# Editing an antibody Fv against a Bacillus protein

A leucine on a target loop sits where both antibody chains meet the site, touched by heavy and light side chains alike. The target is Group-specific protein from Bacillus, and the binder is an antibody Fv. All structures here are computed, and every effect on binding is judged from those predictions rather than measured.

Target sequence: MRVFFRSESGELILDSKNEDVASLMAVLRETNSIKIGLFNYDVKKYKLEYYRHPKNEEPEKELNIILERNYNDQ

Starting binder: VH: QVQLVQSGAEVKKPGSSVKVSCKASGYTFTSYDLHWVRQAPGQGLEWMGWINAKNDNTQYNEKFKGRVTITADKSTSTAYMELSSLRSEDTAVYYCARLGDSLDYWGQGTTVTVSS VL: DIQMTQSPSSLSASVGDRVTITCKASQNIYIQLAWYQQKPGKAPKSLISSSSTLESGVPSRFSGSGSGTDFTLTISSLQPEDFATYFCQQQFSQTVTFGQGTKVEIK

Computed backbone of the complex, before any changes:
């Protein structure tokens, strides 16, 4: 499944193809935080989107993880 | 108002060490990483490392191969950068800078001159 | 390390000119790029974070764009105070790198 990390305004911070979503979610649900590059983020929401291409019978899935900058890394 | 005030200029001999201080004010010291960046005369910016002022975690530029040590004193809101085994090519202006969304506040710079 | 390559290394321009400086990353850094201005004898000043977000107090004639590997700083109408050296910086890695700088000169 593809995973997208986005700002609240929708800008793409990082993406991952063929992510091990179970392991990722296990950590993020416990920590509610992620460091990407130099910056710390809090997870604001998870948004699972399903869509179907007319020629494909199986739905495609994307996990969007909405992040907010955390300036207090306490 | 956010301010970073650095220690004064230093003249050093090759093989010695220098320790530059950076005193922060006007913000919560432990909430922001602090970076050290140097600039040799007529040259660009060279990143040396950063410290997380809350937990003392550091990251260094491998170019310096353990010659650089960055520390922080929470009780005085002061970061330090120590560079050892000085060489003439270490002659530069040394800056501290706070990481917000970018390196948004910089110290005034500390000139370190290494000459025999 | 992520290499940051600026173009051009220097340029000459007149007051009122539109100036464009580019920065290329050796790998995808998404939007995680900042721009700095430095005048002689002074510390750098942050202009732009996250590719396109103007820092507080920066004049609106400055703009940034780009994502991935190719980024642009634009000055829409160059002013006398804009003659300086400009640096890009990637913020994607835990190890920071700057571009080599672009000097904007009067002529």
């Amino acid at each position: 499944m593809r995973v997208f990390f986005r700002s609240e305004s929708g800008e793409l911070i990082l993406d991952s193809k063929n992510e091990d979503v179970a392991s990722l979610m296990a950590v993020l649900r416990e920590t509610n935080s992620i460091k990407i590059g130099l910056f710390n983020y809090d997870v604001k929401k998870y948004k699972l989107e399903y869509y179907r291409h007319p020629k494909n019978e199986e739905p495609e899935k994307e996990l969007n993880i909405i992040l907010e900058r955390n300036y207090n890394d306490q | 108002q956010v301010q970073l005030v650095q220690s004064g200029a230093e003249v050093k001999k090759p093989g010695s060490s220098v320790k530059v201080s950076c005193k922060a004010s006007g913000y919560t010291f432990t909430s922001y990483d602090l970076h050290w960046v140097r600039q040799a005369p007529g040259q660009g910016l060279e990143w040396m490392g950063w410290i997380n002022a809350k937990n003392d975690n550091t990251q260094y530029n491998e170019k310096f191969k353990g010659r650089v040590t960055i520390t922080a004193d929470k009780s005085t809101s002061t970061a330090y950068m120590e560079l050892s085994s000085l060489r003439s090519e270490d002659t530069a202006v040394y800056y501290c800078a706070r990481l917000g969304d970018s390196l948004d506040y910089w110290g005034q710079g500390t000139t370190v001159t290494v000459s025999s | 390390d992520i290499q940051m390559t600026q173009s051009p290394s220097s340029l000459s321009a007149s007051v009122g000119d539109r100036v464009t400086i580019t920065c290329k990353a050796s790998q995808n850094i998404y939007i995680q790029l900042a721009w700095y201005q430095q005048k002689p004898g002074k510390a750098p000043k942050s202009l732009i974070s996250s590719s396109s977000t103007l820092e507080s107090g920066v004049p609106s004639r400055f703009s940034g764009s780009g994502s991935g590997t190719d980024f642009t700083l634009t000055i829409s109408s160059l002013q006398p105070e804009d003659f300086a050296t400009y640096f890009c910086q990637q913020q994607f890695s835990q190890t920071v790198t700057f571009g080599q700088g672009t000097k904007v000169e009067i002529k």

The prefixes H: and L: mark the binder's heavy and light chains, each numbered sequentially rather than by an antibody scheme. Residue numbers without a prefix belong to the target.

The loop leucine is Leu38, next to Phe39. The light chain also covers the stretch from Glu11 to Asp15, while the heavy chain meets Arg69 and the tail from Tyr71 to Gln74. Each design is built on and compared with the reference, the best binder so far, which at first is the starting Fv.

## Design 1

Predicted affinity for the H:p.Asp33Leu/L:p.Phe92Met variant stays about the same. In CDR-L3, L:Phe92 packs against Leu14 and shares a backbone hydrogen bond with Gly37, whereas methionine only grazes that area. Position H:33 in CDR-H1 is marginal with either side chain.

Elsewhere, L:Gln94 gains a hydrogen bond to the Gly37 backbone, and H:Trp50 replaces H:His35 and L:Val96 against Leu38. Gains and losses may cancel. The reference is unchanged.

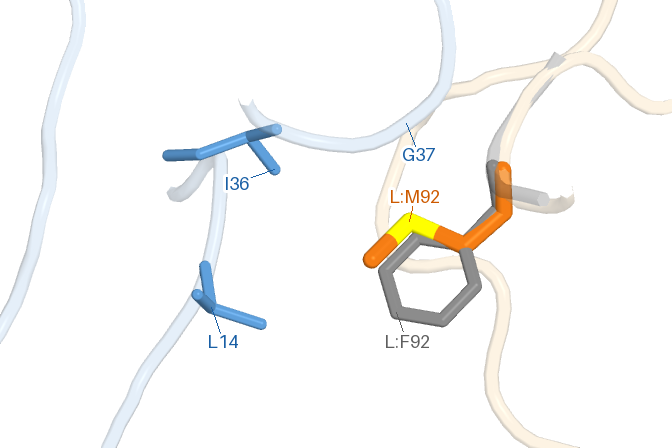
L:p.Phe92Met beside Leu14, Ile36 and Gly37, with the old side chain gray, the new one orange and target residues blue. Here and below, any dashes link polar atoms that lie close in one sampled model; the text goes by what most predictions agree on, which may be fewer bonds.

## Design 2

With H:p.Leu99Arg/H:p.Asp101Glu included, the binder is predicted to fall far short of the reference. Both positions lie in CDR-H3. H:Leu99 rests on Leu38 and Phe39, while H:Asp101 forms a salt bridge with Arg69 and both packs against and hydrogen-bonds to Tyr71.

The variant has no reliable pose. Arginine brings charge to a nonpolar patch, and glutamate may overreach the aspartate's partners, but their effects cannot be separated. Both edits are dropped.

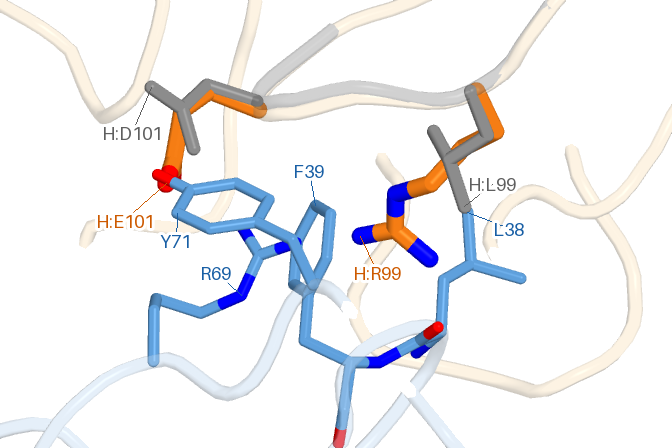
H:p.Leu99Arg/H:p.Asp101Glu laid onto the earlier design's pose, with Leu38, Phe39, Arg69 and Tyr71.

## Design 3

The binder with H:p.Leu99Thr is a weaker predicted hit than the reference, and its placement is uncertain. Threonine is shorter and more polar than leucine, so it probably covers Leu38 and Phe39 poorly. This single edit suggests that the position needs nonpolar bulk, which also fits the arginine result. H:Leu99 stays.

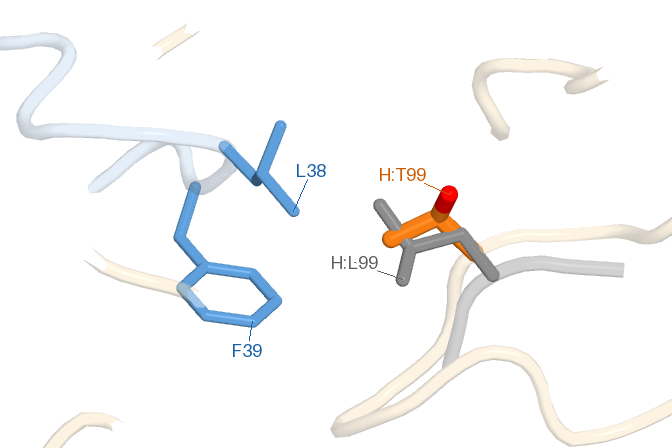
H:p.Leu99Thr with Leu38 and Phe39.

## Design 4

When L:p.Tyr30Gly is modeled, the complex is destabilized. In CDR-L1, the tyrosine lies along Leu12, Ile13 and Leu14 and hydrogen-bonds to Asp15. Glycine has no side chain for either job and makes the loop more flexible, which plausibly explains why no dependable pose emerges. The tyrosine is kept.

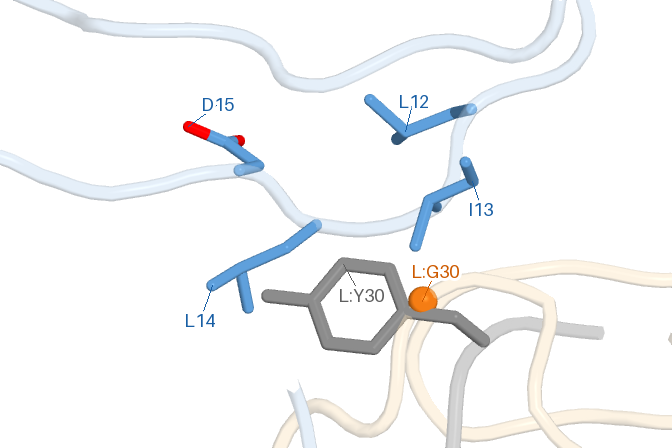
L:p.Tyr30Gly with Leu12, Ile13, Leu14 and Asp15.

## Design 5

The change is H:p.Ser31Tyr/L:p.Gln89Val, and the predicted hold on the target is far looser. H:Ser31 in CDR-H1 sits against Asn72 and hydrogen-bonds to Gln74, while L:Gln89 in CDR-L3 only brushes Leu38.

The variant cannot be placed with confidence. A bulky ring might crowd the target's tail, or valine might disturb the base of CDR-L3. Neither edit is tested alone, and neither is kept.

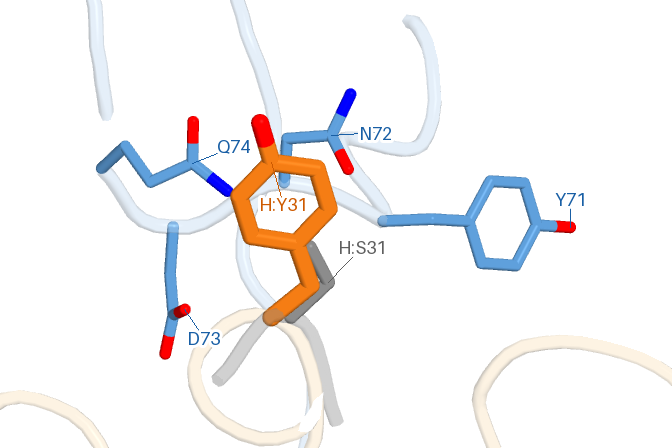
H:p.Ser31Tyr laid onto the earlier design's pose, with Tyr71, Asn72, Asp73 and Gln74.

## Design 6

Predicted affinity for the L:p.Ser93Tyr variant is essentially unchanged. Serine and tyrosine both merely skim Gly37 and Leu38, so the added ring finds little to cover. L:Gln32 gains contacts with Phe39 and Tyr41, and L:Phe92 with Ile36, while H:His35 loses its packing on Leu38. The rearrangement brings no clear benefit, and the reference stands.

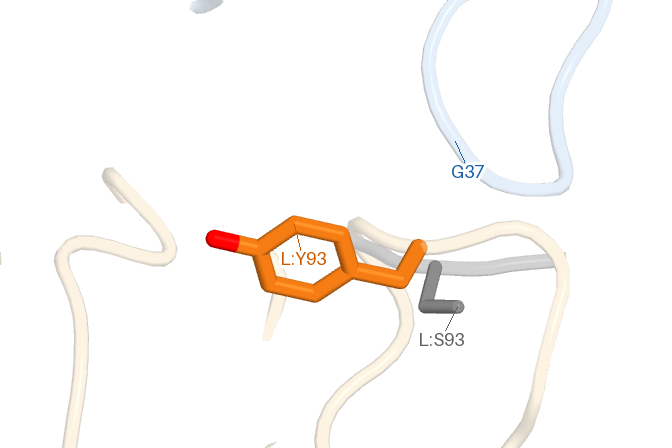
L:p.Ser93Tyr with Gly37.

## Design 7

With H:p.Trp50Tyr/L:p.Gln32Trp included, the binder is expected to underperform the reference. Locally, both edits look useful. H:Tyr50 in CDR-H2 packs against Leu38, which the tryptophan hardly reached. L:Trp32 in CDR-L1 retains a hydrogen bond to the Ile13 backbone and adds packing on that residue. H:Asp33 also gains a salt bridge with Lys35.

However, L:Tyr30 loses its packing on Ile13, and L:Phe92 loses its backbone bond to Gly37. The large indole may displace its neighbors, but the contacts do not clearly explain the decline. The pair is discarded.

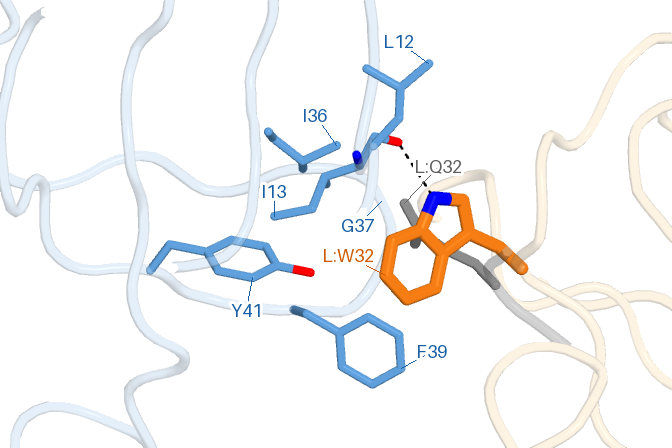
L:p.Gln32Trp with Leu12, Ile13, Ile36, Gly37, Phe39 and Tyr41.

## Design 8

The binder with H:p.Thr30His is predicted to be a hit comparable to the reference. This CDR-H1 threonine has no consistent target contact, and histidine only just reaches Gln74. The backbone bond from L:Phe92 to Gly37 disappears without evident cost. The edited position appears peripheral, and the threonine stays.

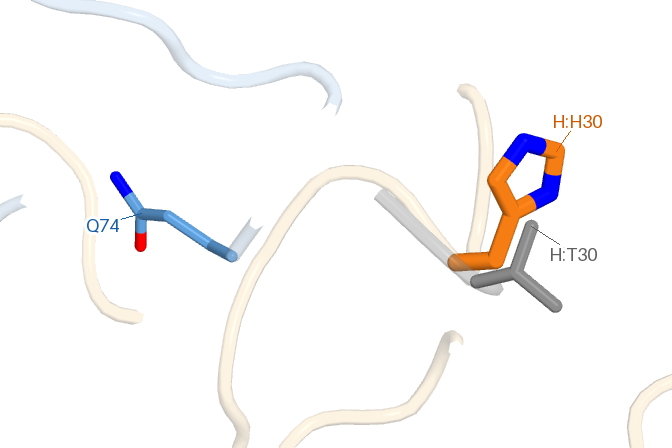
H:p.Thr30His with Gln74.

## Design 9

When H:p.Lys54Tyr/L:p.Tyr30Met is modeled, the complex is less stable. The edits replace a CDR-H2 lysine that leans on Gln74 and the tyrosine that spans Leu12 to Asp15. No trustworthy pose results. Methionine is hydrophobic but lacks the flat ring and hydroxyl, so a loss would fit the glycine result, although the heavy-chain edit may contribute. Neither is carried forward.

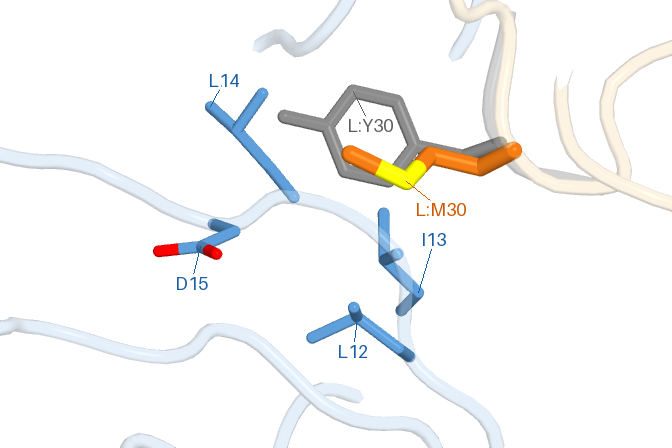
L:p.Tyr30Met with Leu12, Ile13, Leu14 and Asp15.

## Design 10

The change is L:p.Gln91Arg, and the modeled grip is much looser. This CDR-L3 glutamine packs against Phe39 and makes a backbone-to-backbone hydrogen bond with Leu38. Arginine could in principle keep that bond, but the variant has no credible pose. A longer, charged side chain probably fits badly against this nonpolar patch. L:Gln91 remains.

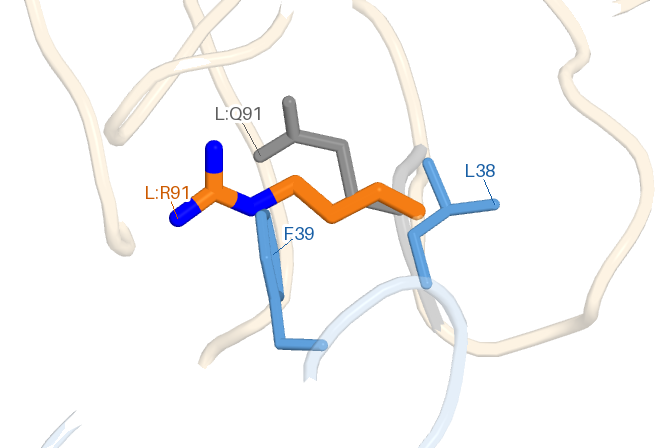
L:p.Gln91Arg with Leu38 and Phe39.

## Design 11

Predicted affinity for the H:p.Gly100Arg variant goes up. The CDR-H3 glycine offers only a backbone hydrogen bond to Arg69. Arginine preserves it and adds packing against Tyr71.

That added contact is the likely source of the gain, since arginine's long chain and flat, charged tip both suit an aromatic partner. This design becomes the reference.

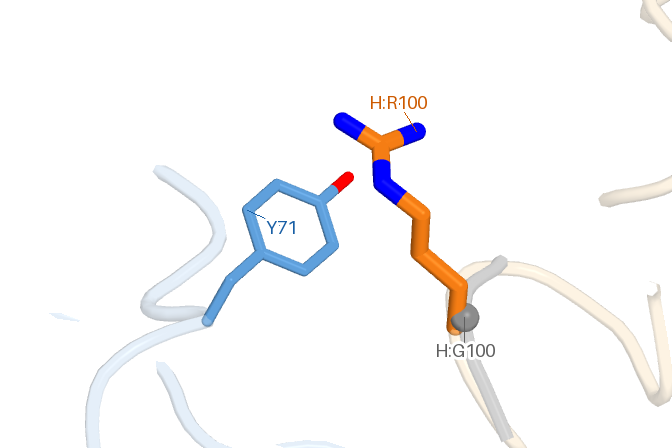
H:p.Gly100Arg with Tyr71.

## Design 12

With H:p.Arg100Ile/L:p.Tyr30Gln included, the binder is predicted to trail the reference badly, and its pose is unresolved. Isoleucine, short and branched near the backbone, may not reach across Tyr71 as arginine does. Glutamine can hydrogen-bond but offers no ring for Leu12, Ile13 and Leu14. The result agrees with the earlier losses at L:30 without isolating either edit. Both are rejected.

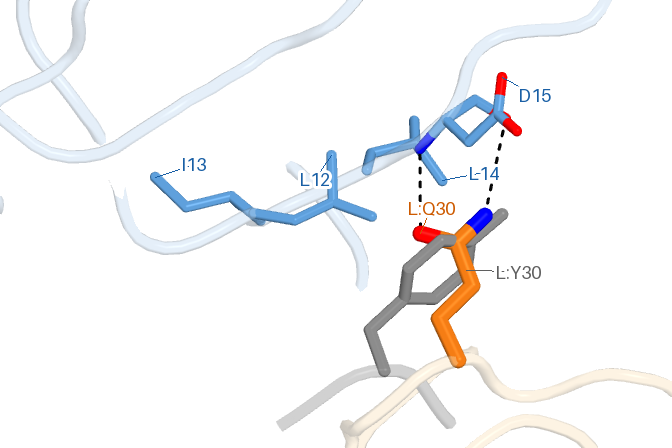
L:p.Tyr30Gln with Leu12, Ile13, Leu14 and Asp15.

## Design 13

The binder with H:p.Ser31Asn is a predicted hit on a par with the reference. In the current reference, the serine makes only glancing contact with Tyr71, Asn72 and Asp73, and asparagine does the same. Another small polar residue seems tolerated but adds nothing, so the serine stays.

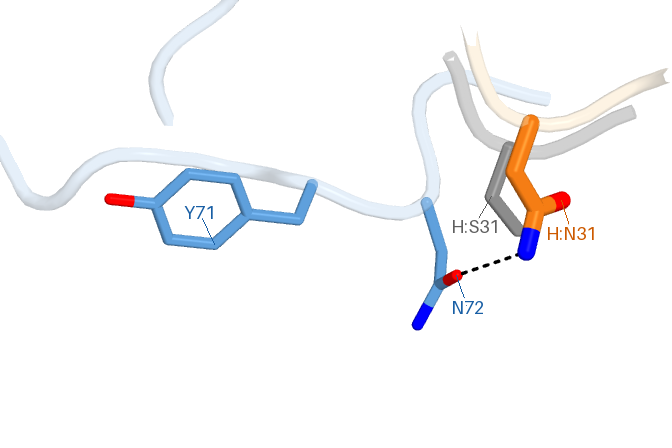
H:p.Ser31Asn with Tyr71 and Asn72.

## Design 14

When L:p.Ile31Lys/L:p.Gln32Phe is modeled, the complex is stabilized. L:Ile31 simply packs against Glu11, whereas lysine forms a salt bridge with it. L:Gln32 makes only faint contacts in the current reference, whereas phenylalanine settles against Ile13, Ile36 and Phe39. Smaller than the tryptophan of design 7, it may fit this nonpolar surface more easily.

L:Tyr30 gains a hydrogen bond to the Asp15 backbone, and L:Gln91 gains packing on Leu38. The H:His35 contact with Leu38 and the L:Phe92 bond to Gly37 are lost. Either edit could drive the gain, and both enter the new reference.

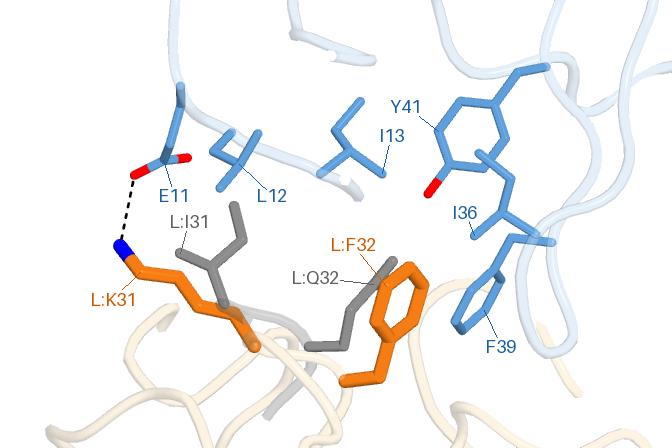
L:p.Ile31Lys/L:p.Gln32Phe with Glu11, Leu12, Ile13, Ile36, Phe39 and Tyr41.

## Design 15

The change is H:p.Tyr32Gln/H:p.Asp33Ser, and the predicted hold is tighter. In the reference, H:Tyr32 scarcely meets Gln74. Glutamine hydrogen-bonds to that residue and to the Tyr71 backbone. At H:33, serine's backbone bonds to Gln74, as the aspartate's did.

H:Ser31 now packs against Asn72 and bonds backbone-to-backbone with Gln74, and H:Asn52 hydrogen-bonds to Asp73. Smaller, neutral polar side chains may let the tail settle closer, though the credit belongs to the pair. Both edits are kept.

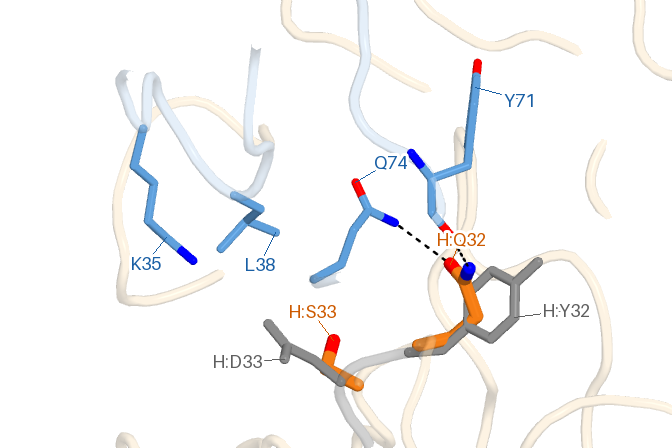
H:p.Tyr32Gln/H:p.Asp33Ser with Lys35, Leu38, Tyr71 and Gln74.

## The resulting binder

Design 15 is the best overall, carrying H:p.Tyr32Gln/H:p.Asp33Ser/H:p.Gly100Arg/L:p.Ile31Lys/L:p.Gln32Phe. It is predicted to bind far better than the starting Fv, and its interface is modeled with confidence.

Final binder: VH: QVQLVQSGAEVKKPGSSVKVSCKASGYTFTSQSLHWVRQAPGQGLEWMGWINAKNDNTQYNEKFKGRVTITADKSTSTAYMELSSLRSEDTAVYYCARLRDSLDYWGQGTTVTVSS VL: DIQMTQSPSSLSASVGDRVTITCKASQNIYKFLAWYQQKPGKAPKSLISSSSTLESGVPSRFSGSGSGTDFTLTISSLQPEDFATYFCQQQFSQTVTFGQGTKVEIK

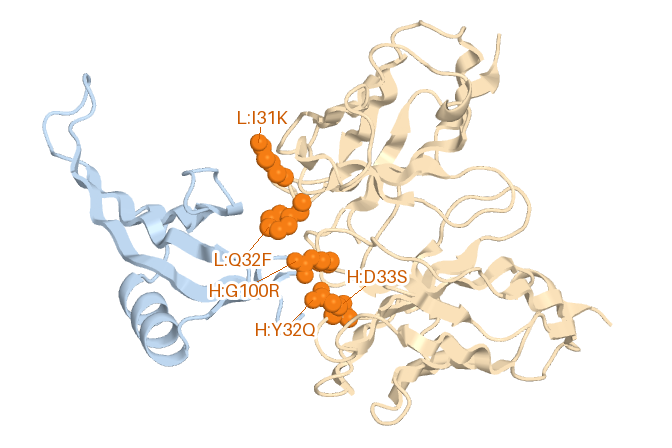
The whole final complex, with the target pale blue, the binder pale orange and side chains that differ from the start as orange spheres.

## What the target wants

The predictions favor uncharged cover for Leu38 and Phe39, with leucine at H:99 and glutamine at L:91, supported by L:Val96. Along Leu12 to Asp15, they favor tyrosine at L:30, which supplies both packing and hydrogen bonding. Beside it, they favor lysine at L:31 facing Glu11, together with phenylalanine at L:32 against Ile13, Ile36 and Phe39.

Around Arg69 and Tyr71, the preferred models combine arginine at H:100 for packing with aspartate at H:101 for the salt bridge. The tail through Gln74 suits neutral hydrogen-bonding residues, here serine, glutamine and serine at H:31 to H:33.

The predictions argue against arginine at L:91, a polar or charged residue at H:99, and removing the ring from L:30. Larger side chains at the peripheral positions H:30 and L:93 bring no clear return. Added contacts seem to help most when they match the target's local chemistry and leave the main anchors in place.